Scientist: The target is a quercetin 2,3-dioxygenase C-terminal cupin domain-containing protein from Entomomonas, possibly one domain of it: MNHKQISIRGCILCIGNGVEDDTFTNPNKNVGEINHYIFPILGSGSVSNGQKSLLLEEGKLTDLTAFVGNEINYQVAKESEWVAFNSLLERTMNVQIITETPTNLYKNDLEETIFVALKGEVTINEKSLLPFKSGRLFKSNKATIILNENSILAAITFKE

The starting antibody Fv is: VH: EVQLVESGGDLVKPGGSLKLSCAASRFSFSRSYTSWVRQTPDKRLEWVATINSKDGSTYYPDSVKGRFTISRDNAKNTLYLQMSSLRSEDTAMYYCARTNSFAELYWGQGTSVTVSS VL: DVVMTQTPLSLPVSLGDQASISCRSSQSVVSSGYMVVTHWYLQKPGQSPKVLMYKDEVDNSGVSDRFSGSGSGTDFTLKISRVEAEDLGVYFCSQESIIWITFGAGTKLELK

Computed backbone of the complex, before any changes:
Amino acid sequence: MNHKQISIRGCILCIGNGVEDDTFTNPNKNVGEINHYIFPILGSGSVSNGQKSLLLEEGKLTDLTAFVGNEINYQVAKESEWVAFNSLLERTMNVQIITETPTNLYKNDLEETIFVALKGEVTINEKSLLPFKSGRLFKSNKATIILNENSILAAITFKE
Amino acid sequence: EVQLVESGGDLVKPGGSLKLSCAASRFSFSRSYTSWVRQTPDKRLEWVATINSKDGSTYYPDSVKGRFTISRDNAKNTLYLQMSSLRSEDTAMYYCARTNSFAELYWGQGTSVTVSS
Amino acid sequence: DVVMTQTPLSLPVSLGDQASISCRSSQSVVSSGYMVVTHWYLQKPGQSPKVLMYKDEVDNSGVSDRFSGSGSGTDFTLKISRVEAEDLGVYFCSQESIIWITFGAGTKLELK
């Protein structure tokens, strides 16, 4: 399995390119229950823990909370690309995937937002994010979000 | 606003003991990782202890392991550092710090410890 | 046993200059199932250290526009586009897990 782990504020991204059979382990075993998400940027696959399996669809964020444990087996098509999202601390993580430039300003009055470009270049308040670079928007601040063609952005928030 | 206030720093002789305290306002230690970090006279920063206040697990570097003990009193919302077998190398400003929701350290004001004859 | 090497140790500047501070870790590590994060801290004279920014995170709110971080793997850089008097002090990089912390030796940003 070809994969890379990147820490961003409050979250660990596990980024991979597809091979035959892959094993994926939650790197924060001591944080208790955490939200897990996986997003296939390109290609499809499945995940299992030996008792349950889920099919993964390209372009669809999938909640893996039912699979939270020591090991999750992830099987993907050759040359696929994917991102798994894991929380660093015990808290509820929400991930919103944005694939088109929004018509309205982005704002969150309840929580700070961590932005991560997953594919292509995304501009937020005139600052560029390249793939797997992150930005921070403080609570109640407004953001103009512009996605270049074929770009994907994740907006990550943590509920207190 | 979260505030962390350290106290108990003093002048002590080598081989002596000292207990530092850190009082918190506007947050609870009981659900967080909190740490002691010291700054030596040459201005270098050194981590000395961490406690997971929820389950009581503690962590230390080799330089202080066996000599320092981090603890907390959740009812008093207070973090402690019990230091024993003090050496001149332990002379430093001792800071209490907490990990926030974004894994950042928030630092107190510090309390000064001098180990000298 | 991660060692953070910070350069330069002293950086004399004039107000309005650009400044660049580098930090290198001896290894890129996941320790005991914990992922390592990198921060920059600023300690102004007479004050405790305060978190400045997380690694190369962009400030989309525009509060800290003069500061930017870059780097990957073991090499990290903090840049200040126009130094102001309030920026003077000692800058520390760190690598942190939830349970352990390692700091660079510090870079003193001071007037020429």
């Amino acid at each position: 399995m070809n994969h890379k782990q990147i820490s961003i504020r409050g979250c660990i991204l596990c980024i991979g390119n597809g091979v035959e059979d892959d094993t994926f382990t939650n790197p924060n075993k001591n944080v208790g229950e955490i939200n897990h998400y996986i997003f296939p940027i390109l290609g499809s696959g499945s995940v299992s823990n030996g008792q349950k399996s889920l099919l993964l669809e390209e372009g669809k964020l999938t909640d893996l909370t039912a699979f939270v444990g020591n090991e999750i087996n992830y099987q993907v098509a050759k040359e696929s690309e994917w991102v798994a999202f894991n929380s660093l601390l015990e808290r509820t993580m929400n991930v919103q995937i944005i694939t088109e430039t929004p018509t309205n300003l982005y704002k969150n009055d309840l929580e700070e937002t961590i932005f991560v470009a997953l594919k292509g270049e995304v501009t937020i308040n005139e600052k560029s994010l390249l793939p797997f670079k992150s930005g921070r928007l403080f609570k109640s601040n407004k953001a103009t979000i512009i996605l270049n063609e074929n770009s994907i952005l994740a907006a990550i928030t943590f509920k207190e | 606003e979260v505030q962390l206030v350290e106290s108990g720093g003093d002048l002590v002789k080598p081989g002596g003991s000292l207990k530092l305290s850190c009082a918190a306002s506007r947050f609870s230690f009981s659900r967080s990782y909190t740490s002691w970090v010291r700054q030596t006279p040459d201005k270098r920063l050194e981590w000395v202890a961490t406690i997971n206040s929820k389950d009581g697990s503690t962590y230390y570097p080799d330089s202080v392991k066996g000599r320092f003990t981090i603890s907390r009193d959740n009812a008093k919302n207070t973090l402690y550092l019990q230091m024993s077998s003090l050496r001149s190398e332990d002379t430093a400003m001792y800071y209490c710090a907490r990990t926030n929701s974004f894994a950042e350290l928030y630092w107190g004001q510090g309390t000064s410890v001098t180990v000298s004859s | 046993d991660v060692v953070m090497t910070q350069t330069p140790l002293s950086l004399p500047v004039s107000l309005g200059d650009q400044a660049s501070i580098s930090c290198r870790s001896s290894q890129s590590v996941v320790s005991s199932g914990y992922m390592v994060v990198t921060h920059w801290y600023l300690q102004k004279p007479g004050q405790s250290p305060k978190v400045l920014m997380y690694k190369d995170e962009v400030d989309n709110s525009g509060v800290s526009d003069r500061f930017s971080g870059s780097g990957s793997g073991t090499d990290f850089t903090l840049k200040i586009s126009r130094v102001e008097a309030e920026d003077l002090g000692v800058y520390f990089c760190s690598q942190e897990s939830i349970i352990w912390i390692t700091f660079g030796a510090g870079t003193k940003l001071e007037l020429k």

Where do they meet?

Colleague: Light-chain CDR-L2 lies along the target's K133 to F138 stretch, CDR-L1 sits near target S7, and heavy-chain CDR-H3 reaches target R9, R91 and R136. Numbering is sequential along each chain, with no antibody scheme. All structures and outcomes here are computed, and none is confirmed by experiment.

Scientist: Taking that design as the baseline, what does light-chain D59T do?

Colleague: Predicted affinity falls sharply. In CDR-L2, D59 hydrogen-bonds to target K127 through its own backbone, and the variant cannot be placed reliably. Threonine could keep that bond in principle, so its branching or the lost charge may be responsible.

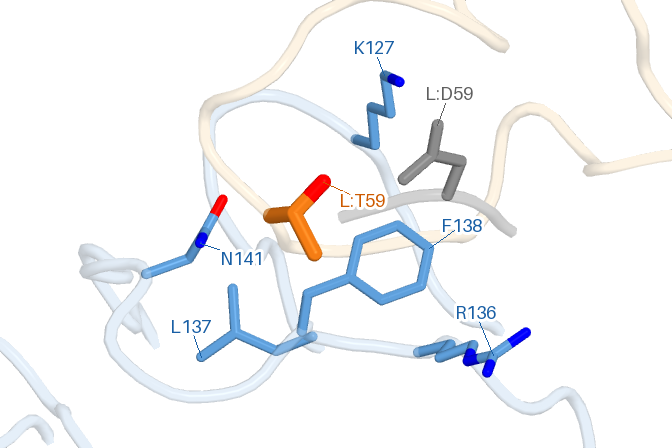
Light-chain D59T is overlaid on the baseline pose, with the old side chain gray, the new one orange, and target K127, R136 and F138 blue. Dashes in these pictures mark polar contacts in a single prediction; only those that persist from model to model count as bonds in the text.

Scientist: And light-chain S61Q, in the same loop?

Colleague: It is computed to be strongly unfavorable. Serine nestles against target F138 and N141, hydrogen-bonding to N141 and the F138 backbone. Glutamine yields no dependable pose, perhaps because it is too large for those close bonds.

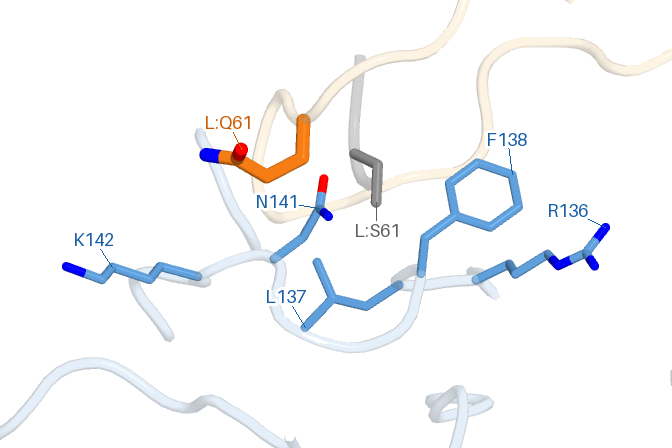
Light-chain S61Q is overlaid on the baseline pose near target F138 and N141.

Scientist: What about light-chain V37D?

Colleague: Predicted affinity rises, and this variant becomes the baseline. The CDR-L1 valine only grazes target S7, whereas aspartate hydrogen-bonds to it. Aspartate seems to suit that serine, even though light-chain Y54 loses its bond to the S7 side chain and heavy-chain S101 loses its bond to target R91.

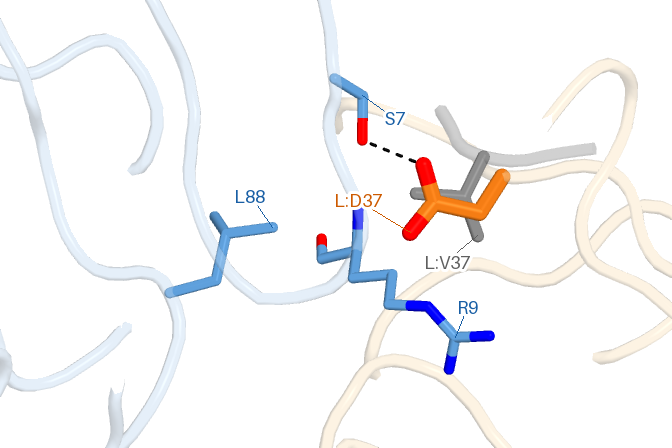
Light-chain V37D is shown with target S7, R9 and L88.

Scientist: How does light-chain Y54E/V58A fare?

Colleague: The pair is computed to be very unfavorable. Framework Y54 rests on target I8 and R9 and hydrogen-bonds to the backbone from S7 to R9. In CDR-L2, V58 lies against target K127 and L129 and pairs its backbone with S134 and R136. The variant has no reliable placement. Both swaps remove packing surface, but their effects cannot be separated.

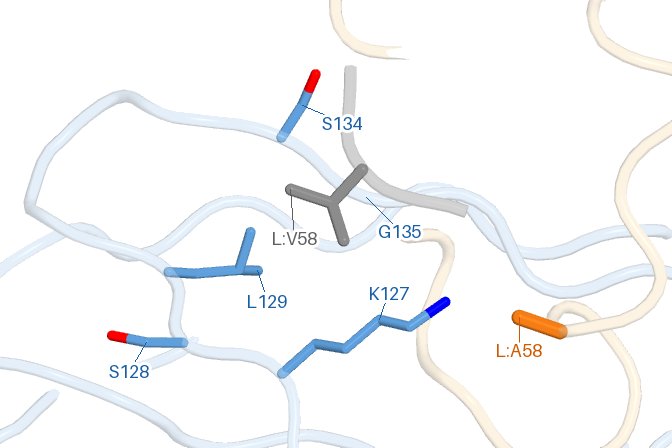
Light-chain V58A is overlaid on the baseline pose beside target K127, L129 and S134.

Scientist: What happens with heavy-chain R31N/S101P?

Colleague: It is computed to be favorable, and both swaps join the baseline. In CDR-H1, asparagine settles against target E90, which arginine only brushes. In CDR-H3, serine skims target L89, R91 and E160, while proline packs against E160 and makes a backbone hydrogen bond to R91. Light-chain Y54 loses its bond to the target I8 backbone. Proline may steady the loop, though neither swap can take the credit alone.

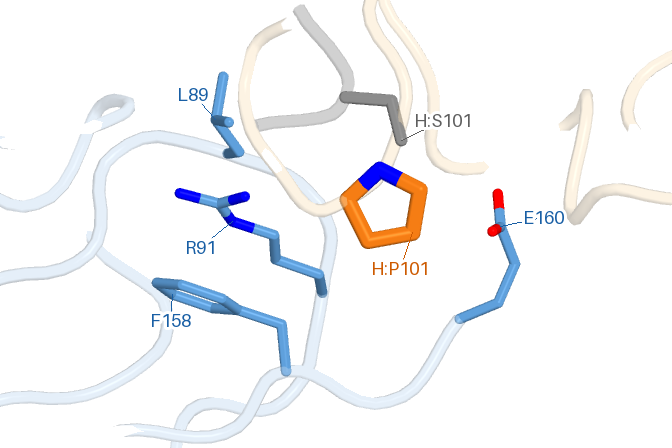
Heavy-chain S101P is shown with target L89, R91 and E160.

Scientist: And light-chain V30E?

Colleague: Predicted affinity falls steeply. This CDR-L1 valine has no lasting target contact, yet the variant cannot be positioned with confidence. The contacts do not explain it; a charge here might disturb the loop's own packing.

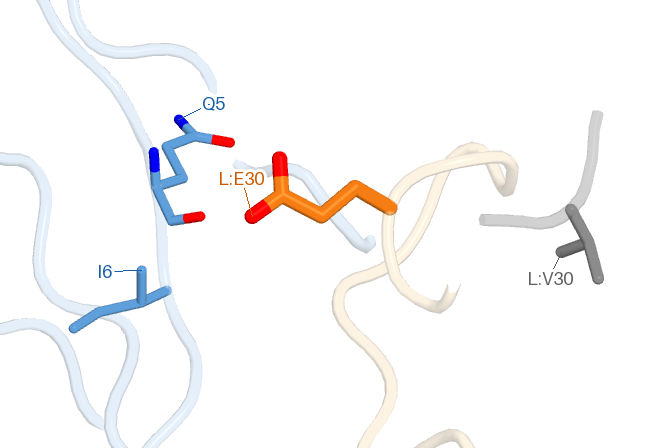
Light-chain V30E is overlaid on the baseline pose near target Q5 and I6.

Scientist: What about light-chain S32T, also in CDR-L1?

Colleague: That swap is computed to be unfavorable. Neither residue steadily touches the target. Elsewhere, light-chain D56 gains packing against target K133, and heavy-chain R98 comes close to target R91. Repulsion between those arginines could contribute, but the link is indirect.

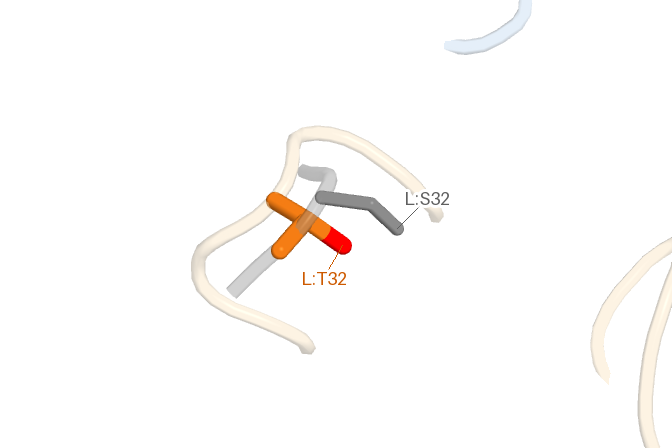
Light-chain S32T is shown with no target residue close enough to draw.

Scientist: Suppose heavy-chain E104L comes with light-chain D37S?

Colleague: Predicted affinity falls a long way. Heavy-chain E104, in CDR-H3, forms salt bridges with target R9 and R136, and light-chain D37 hydrogen-bonds to target S7. No trustworthy pose emerges without them. Removing two acids near those arginines plausibly costs charge pairing, although each swap's share is unknown.

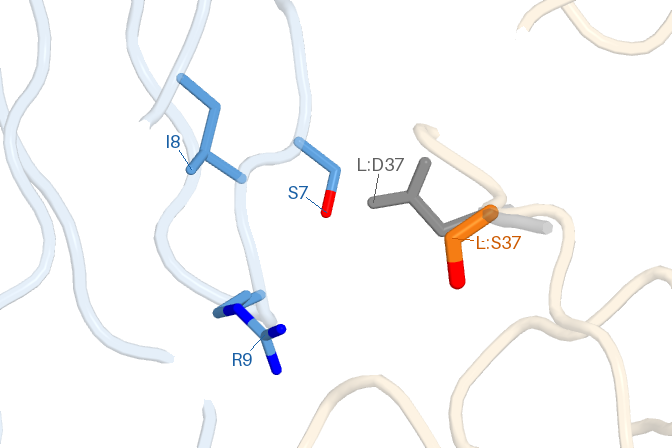
Light-chain D37S is overlaid on the baseline pose beside target S7, I8 and R9.

Scientist: And heavy-chain S32H with light-chain E57I?

Colleague: This variant is computed to be highly unfavorable. Heavy-chain S32, in CDR-H1, has no persistent target contact, while light-chain E57, in CDR-L2, forms a salt bridge with target R9, hydrogen-bonds to S134 and lies along G135 and R136. The new arrangement is uncertain. Isoleucine cannot make those polar bonds, but the histidine may also matter.

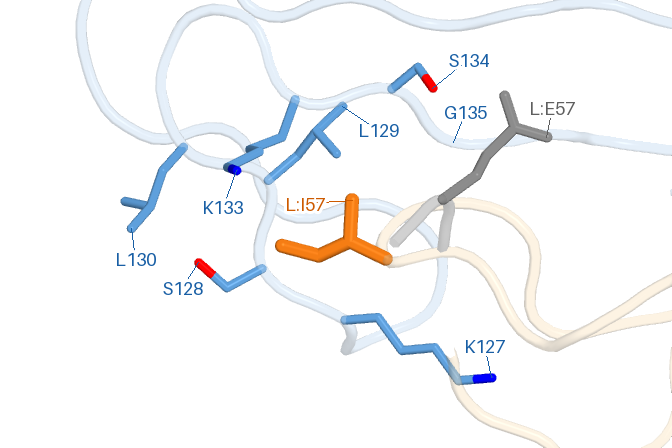
Light-chain E57I is overlaid on the baseline pose near target K133, S134 and G135.

Scientist: What comes of light-chain K55Y/V58W?

Colleague: Predicted affinity falls heavily. In CDR-L2, K55 hydrogen-bonds to the target S7 backbone, while light-chain V58 rests on target K127 and pairs with the S134 and R136 backbone. The variant finds no convincing placement. Two aromatic rings may crowd this closely fitted loop, but either swap could be responsible.

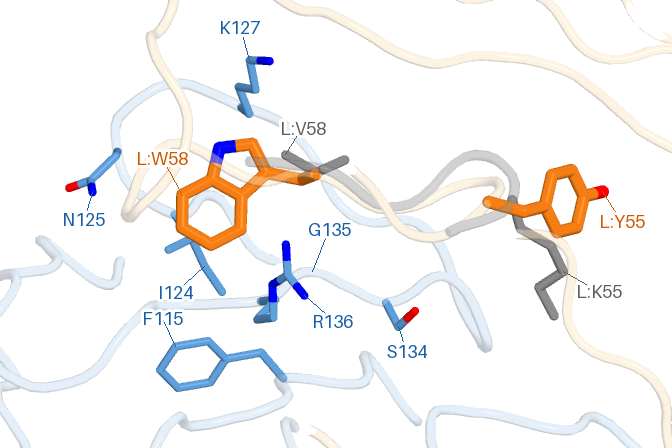
Light-chain K55Y/V58W is shown with target K127, S134, G135 and R136.

Scientist: What does light-chain E57D do?

Colleague: It is computed to be strongly unfavorable, and no reliable pose remains. Aspartate keeps the charge but is one carbon shorter, which suggests that engaging both target R9 and S134 takes glutamate's reach.

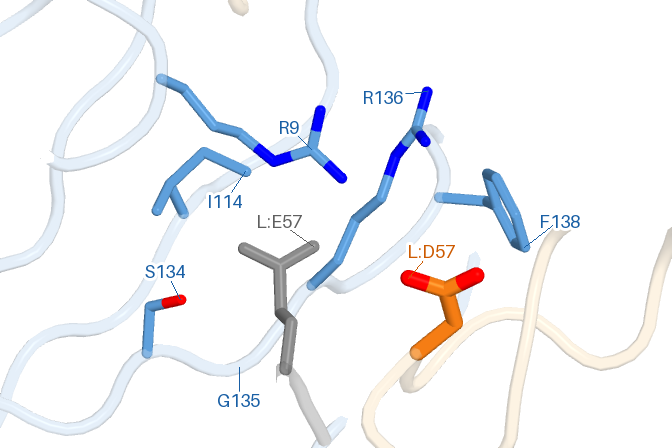
Light-chain E57D is overlaid on the baseline pose near target R9, S134 and R136.

Scientist: How about heavy-chain Y33A?

Colleague: The result is a large fall in predicted affinity. This CDR-H1 tyrosine leans on target V31, and with alanine the antibody's position becomes uncertain. A lone methyl group may be too small to reach the target from here.

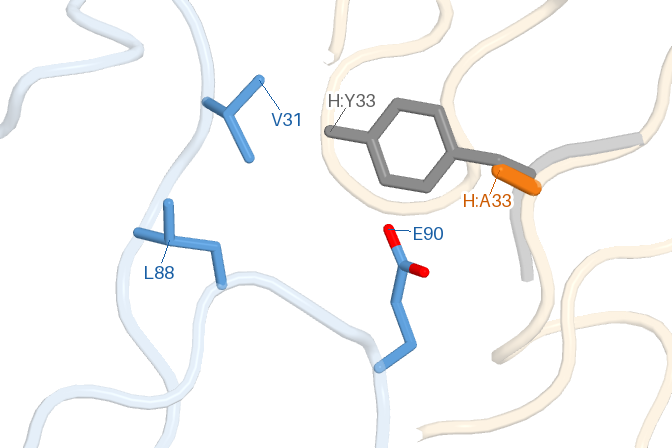
Heavy-chain Y33A is overlaid on the baseline pose near target V31, L88 and E90.

Scientist: And light-chain G33Q/D56S?

Colleague: Together they are computed to be very unfavorable. G33 in CDR-L1 lightly brushes target P27 and N28, and D56 in CDR-L2 forms a salt bridge with target K133. The variant lacks a dependable pose. Serine cannot supply that charge, and glutamine may restrict a turn that glycine allows, but the two effects are not isolated.

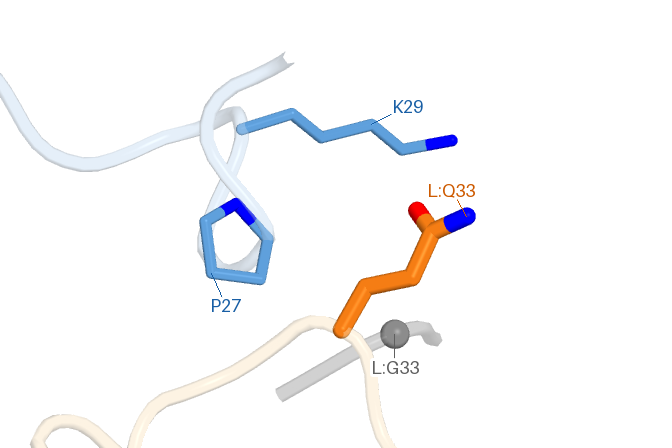
Light-chain G33Q is overlaid on the baseline pose near target P27 and K29.

Scientist: What happens with light-chain Y34R?

Colleague: Predicted affinity falls sharply. In the baseline, this CDR-L1 tyrosine sits against target N28; with arginine, the complex cannot be modelled confidently. A flat ring may offer a packing surface that a flexible, charged side chain does not.

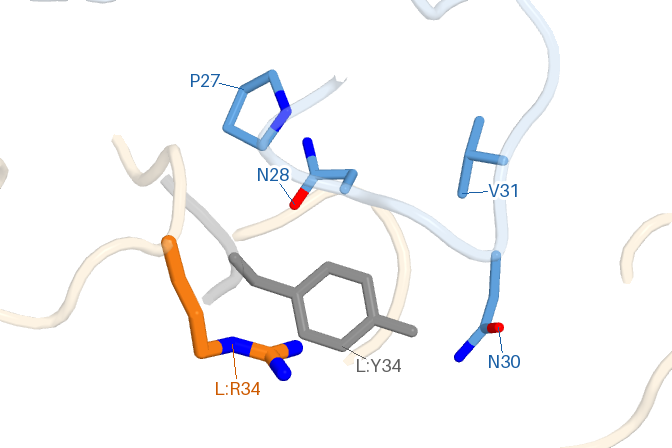
Light-chain Y34R is overlaid on the baseline pose beside target P27, N28 and N30.

Scientist: How does light-chain S61T fare?

Colleague: It is computed to be highly unfavorable. Serine packs against target F138 and hydrogen-bonds to its backbone, whereas threonine merely skims F138 and N141. Farther away, light-chain Y54 loses its bonds to the target S7 and R9 backbone, and light-chain E57 loses its packing on target R9. Alongside the glutamine result, this suggests there is little room for anything larger than serine.

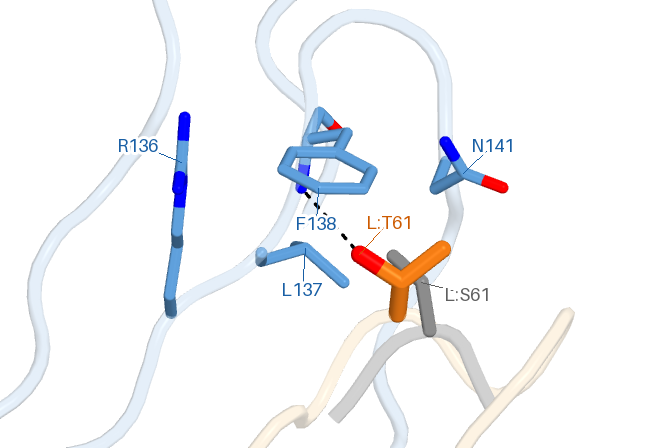
Light-chain S61T is shown with target L137, F138 and N141.

Scientist: What about heavy-chain Y33R?

Colleague: Predicted affinity rises, and the swap joins the baseline. Tyrosine's packing on target V31 gives way to faint contact with L88 and L89, which explains little by itself. However, heavy-chain K54 now packs against target G32, heavy-chain T99 meets target L89, and light-chain D37 gains a hydrogen bond to the target R9 backbone, although light-chain E57 loses its packing on that arginine. The long side chain may let the antibody settle differently while filling space that alanine leaves empty.

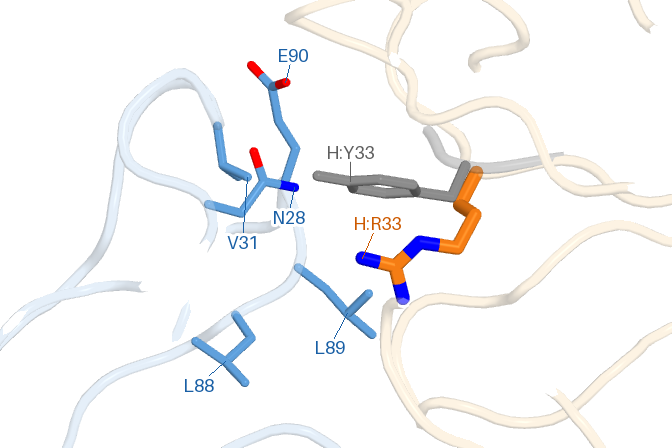
Heavy-chain Y33R is shown with target V31, L88, L89 and E90.

Scientist: And light-chain V58P?

Colleague: This swap is computed to be strongly unfavorable. Valine rests on target K127 and makes backbone-to-backbone hydrogen bonds with target S134 and R136. The proline variant cannot be placed reliably. Proline has no backbone NH to donate and constrains the chain, so it probably breaks that strand-like pairing.

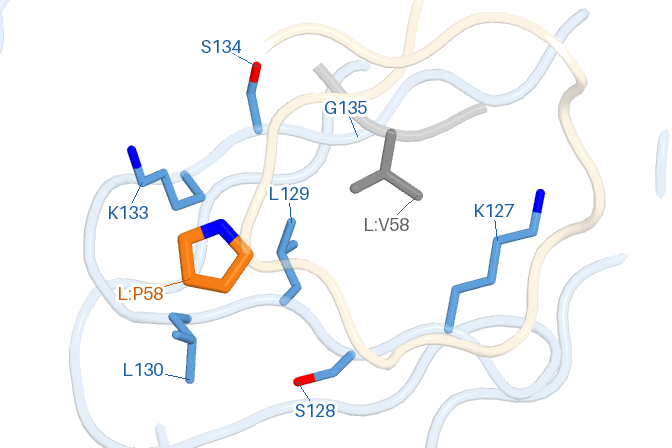
Light-chain V58P is overlaid on the baseline pose near target K127, S134 and G135.

Scientist: Which design comes out best overall?

Colleague: The one carrying heavy-chain R31N/Y33R/S101P and light-chain V37D. Its predicted affinity is far above the starting design's, and its interface is modelled with confidence. Its sequence is: VH: EVQLVESGGDLVKPGGSLKLSCAASRFSFSNSRTSWVRQTPDKRLEWVATINSKDGSTYYPDSVKGRFTISRDNAKNTLYLQMSSLRSEDTAMYYCARTNPFAELYWGQGTSVTVSS VL: DVVMTQTPLSLPVSLGDQASISCRSSQSVVSSGYMVDTHWYLQKPGQSPKVLMYKDEVDNSGVSDRFSGSGSGTDFTLKISRVEAEDLGVYFCSQESIIWITFGAGTKLELK

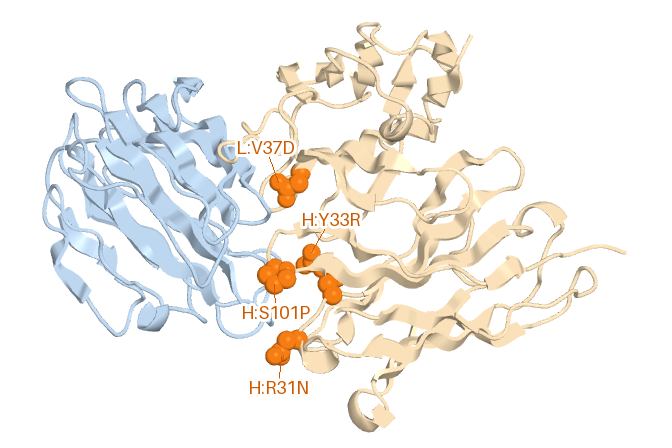
The whole final complex is shown with the target pale blue, the antibody pale orange, and the side chains that differ from the start as orange spheres.

Scientist: So what does this target want from a binder?

Colleague: The predictions favor a light-chain CDR-L2 that pairs with the target's S134 to R136 backbone through light-chain V58 and N60, with a small serine at light-chain 61 beside target F138. They also favor acids facing the target's basic residues: heavy-chain E104 for target R9 and R136, a full-length glutamate at light-chain 57 for target R9, and light-chain D56 and D65 for target K133 and K127, respectively. Aspartate is preferred to threonine at light-chain 59.

Along target S7 to G10, they favor hydrogen-bonding partners at light-chain D37, Y54 and K55. Nonpolar packing comes from light-chain M35 on target I6 and I12, and heavy-chain F102 on target I114 and F158, though neither antibody position is varied. Arginine is preferred at heavy-chain 33, and heavy-chain N31 and P101 are favored as a pair.

The predictions argue against proline at light-chain 58, enlarging light-chain S61, and shortening or removing the interface acids. They also favor keeping light-chain V30, S32 and Y34, since even CDR-L1 positions with little or no target contact can cost predicted affinity when changed.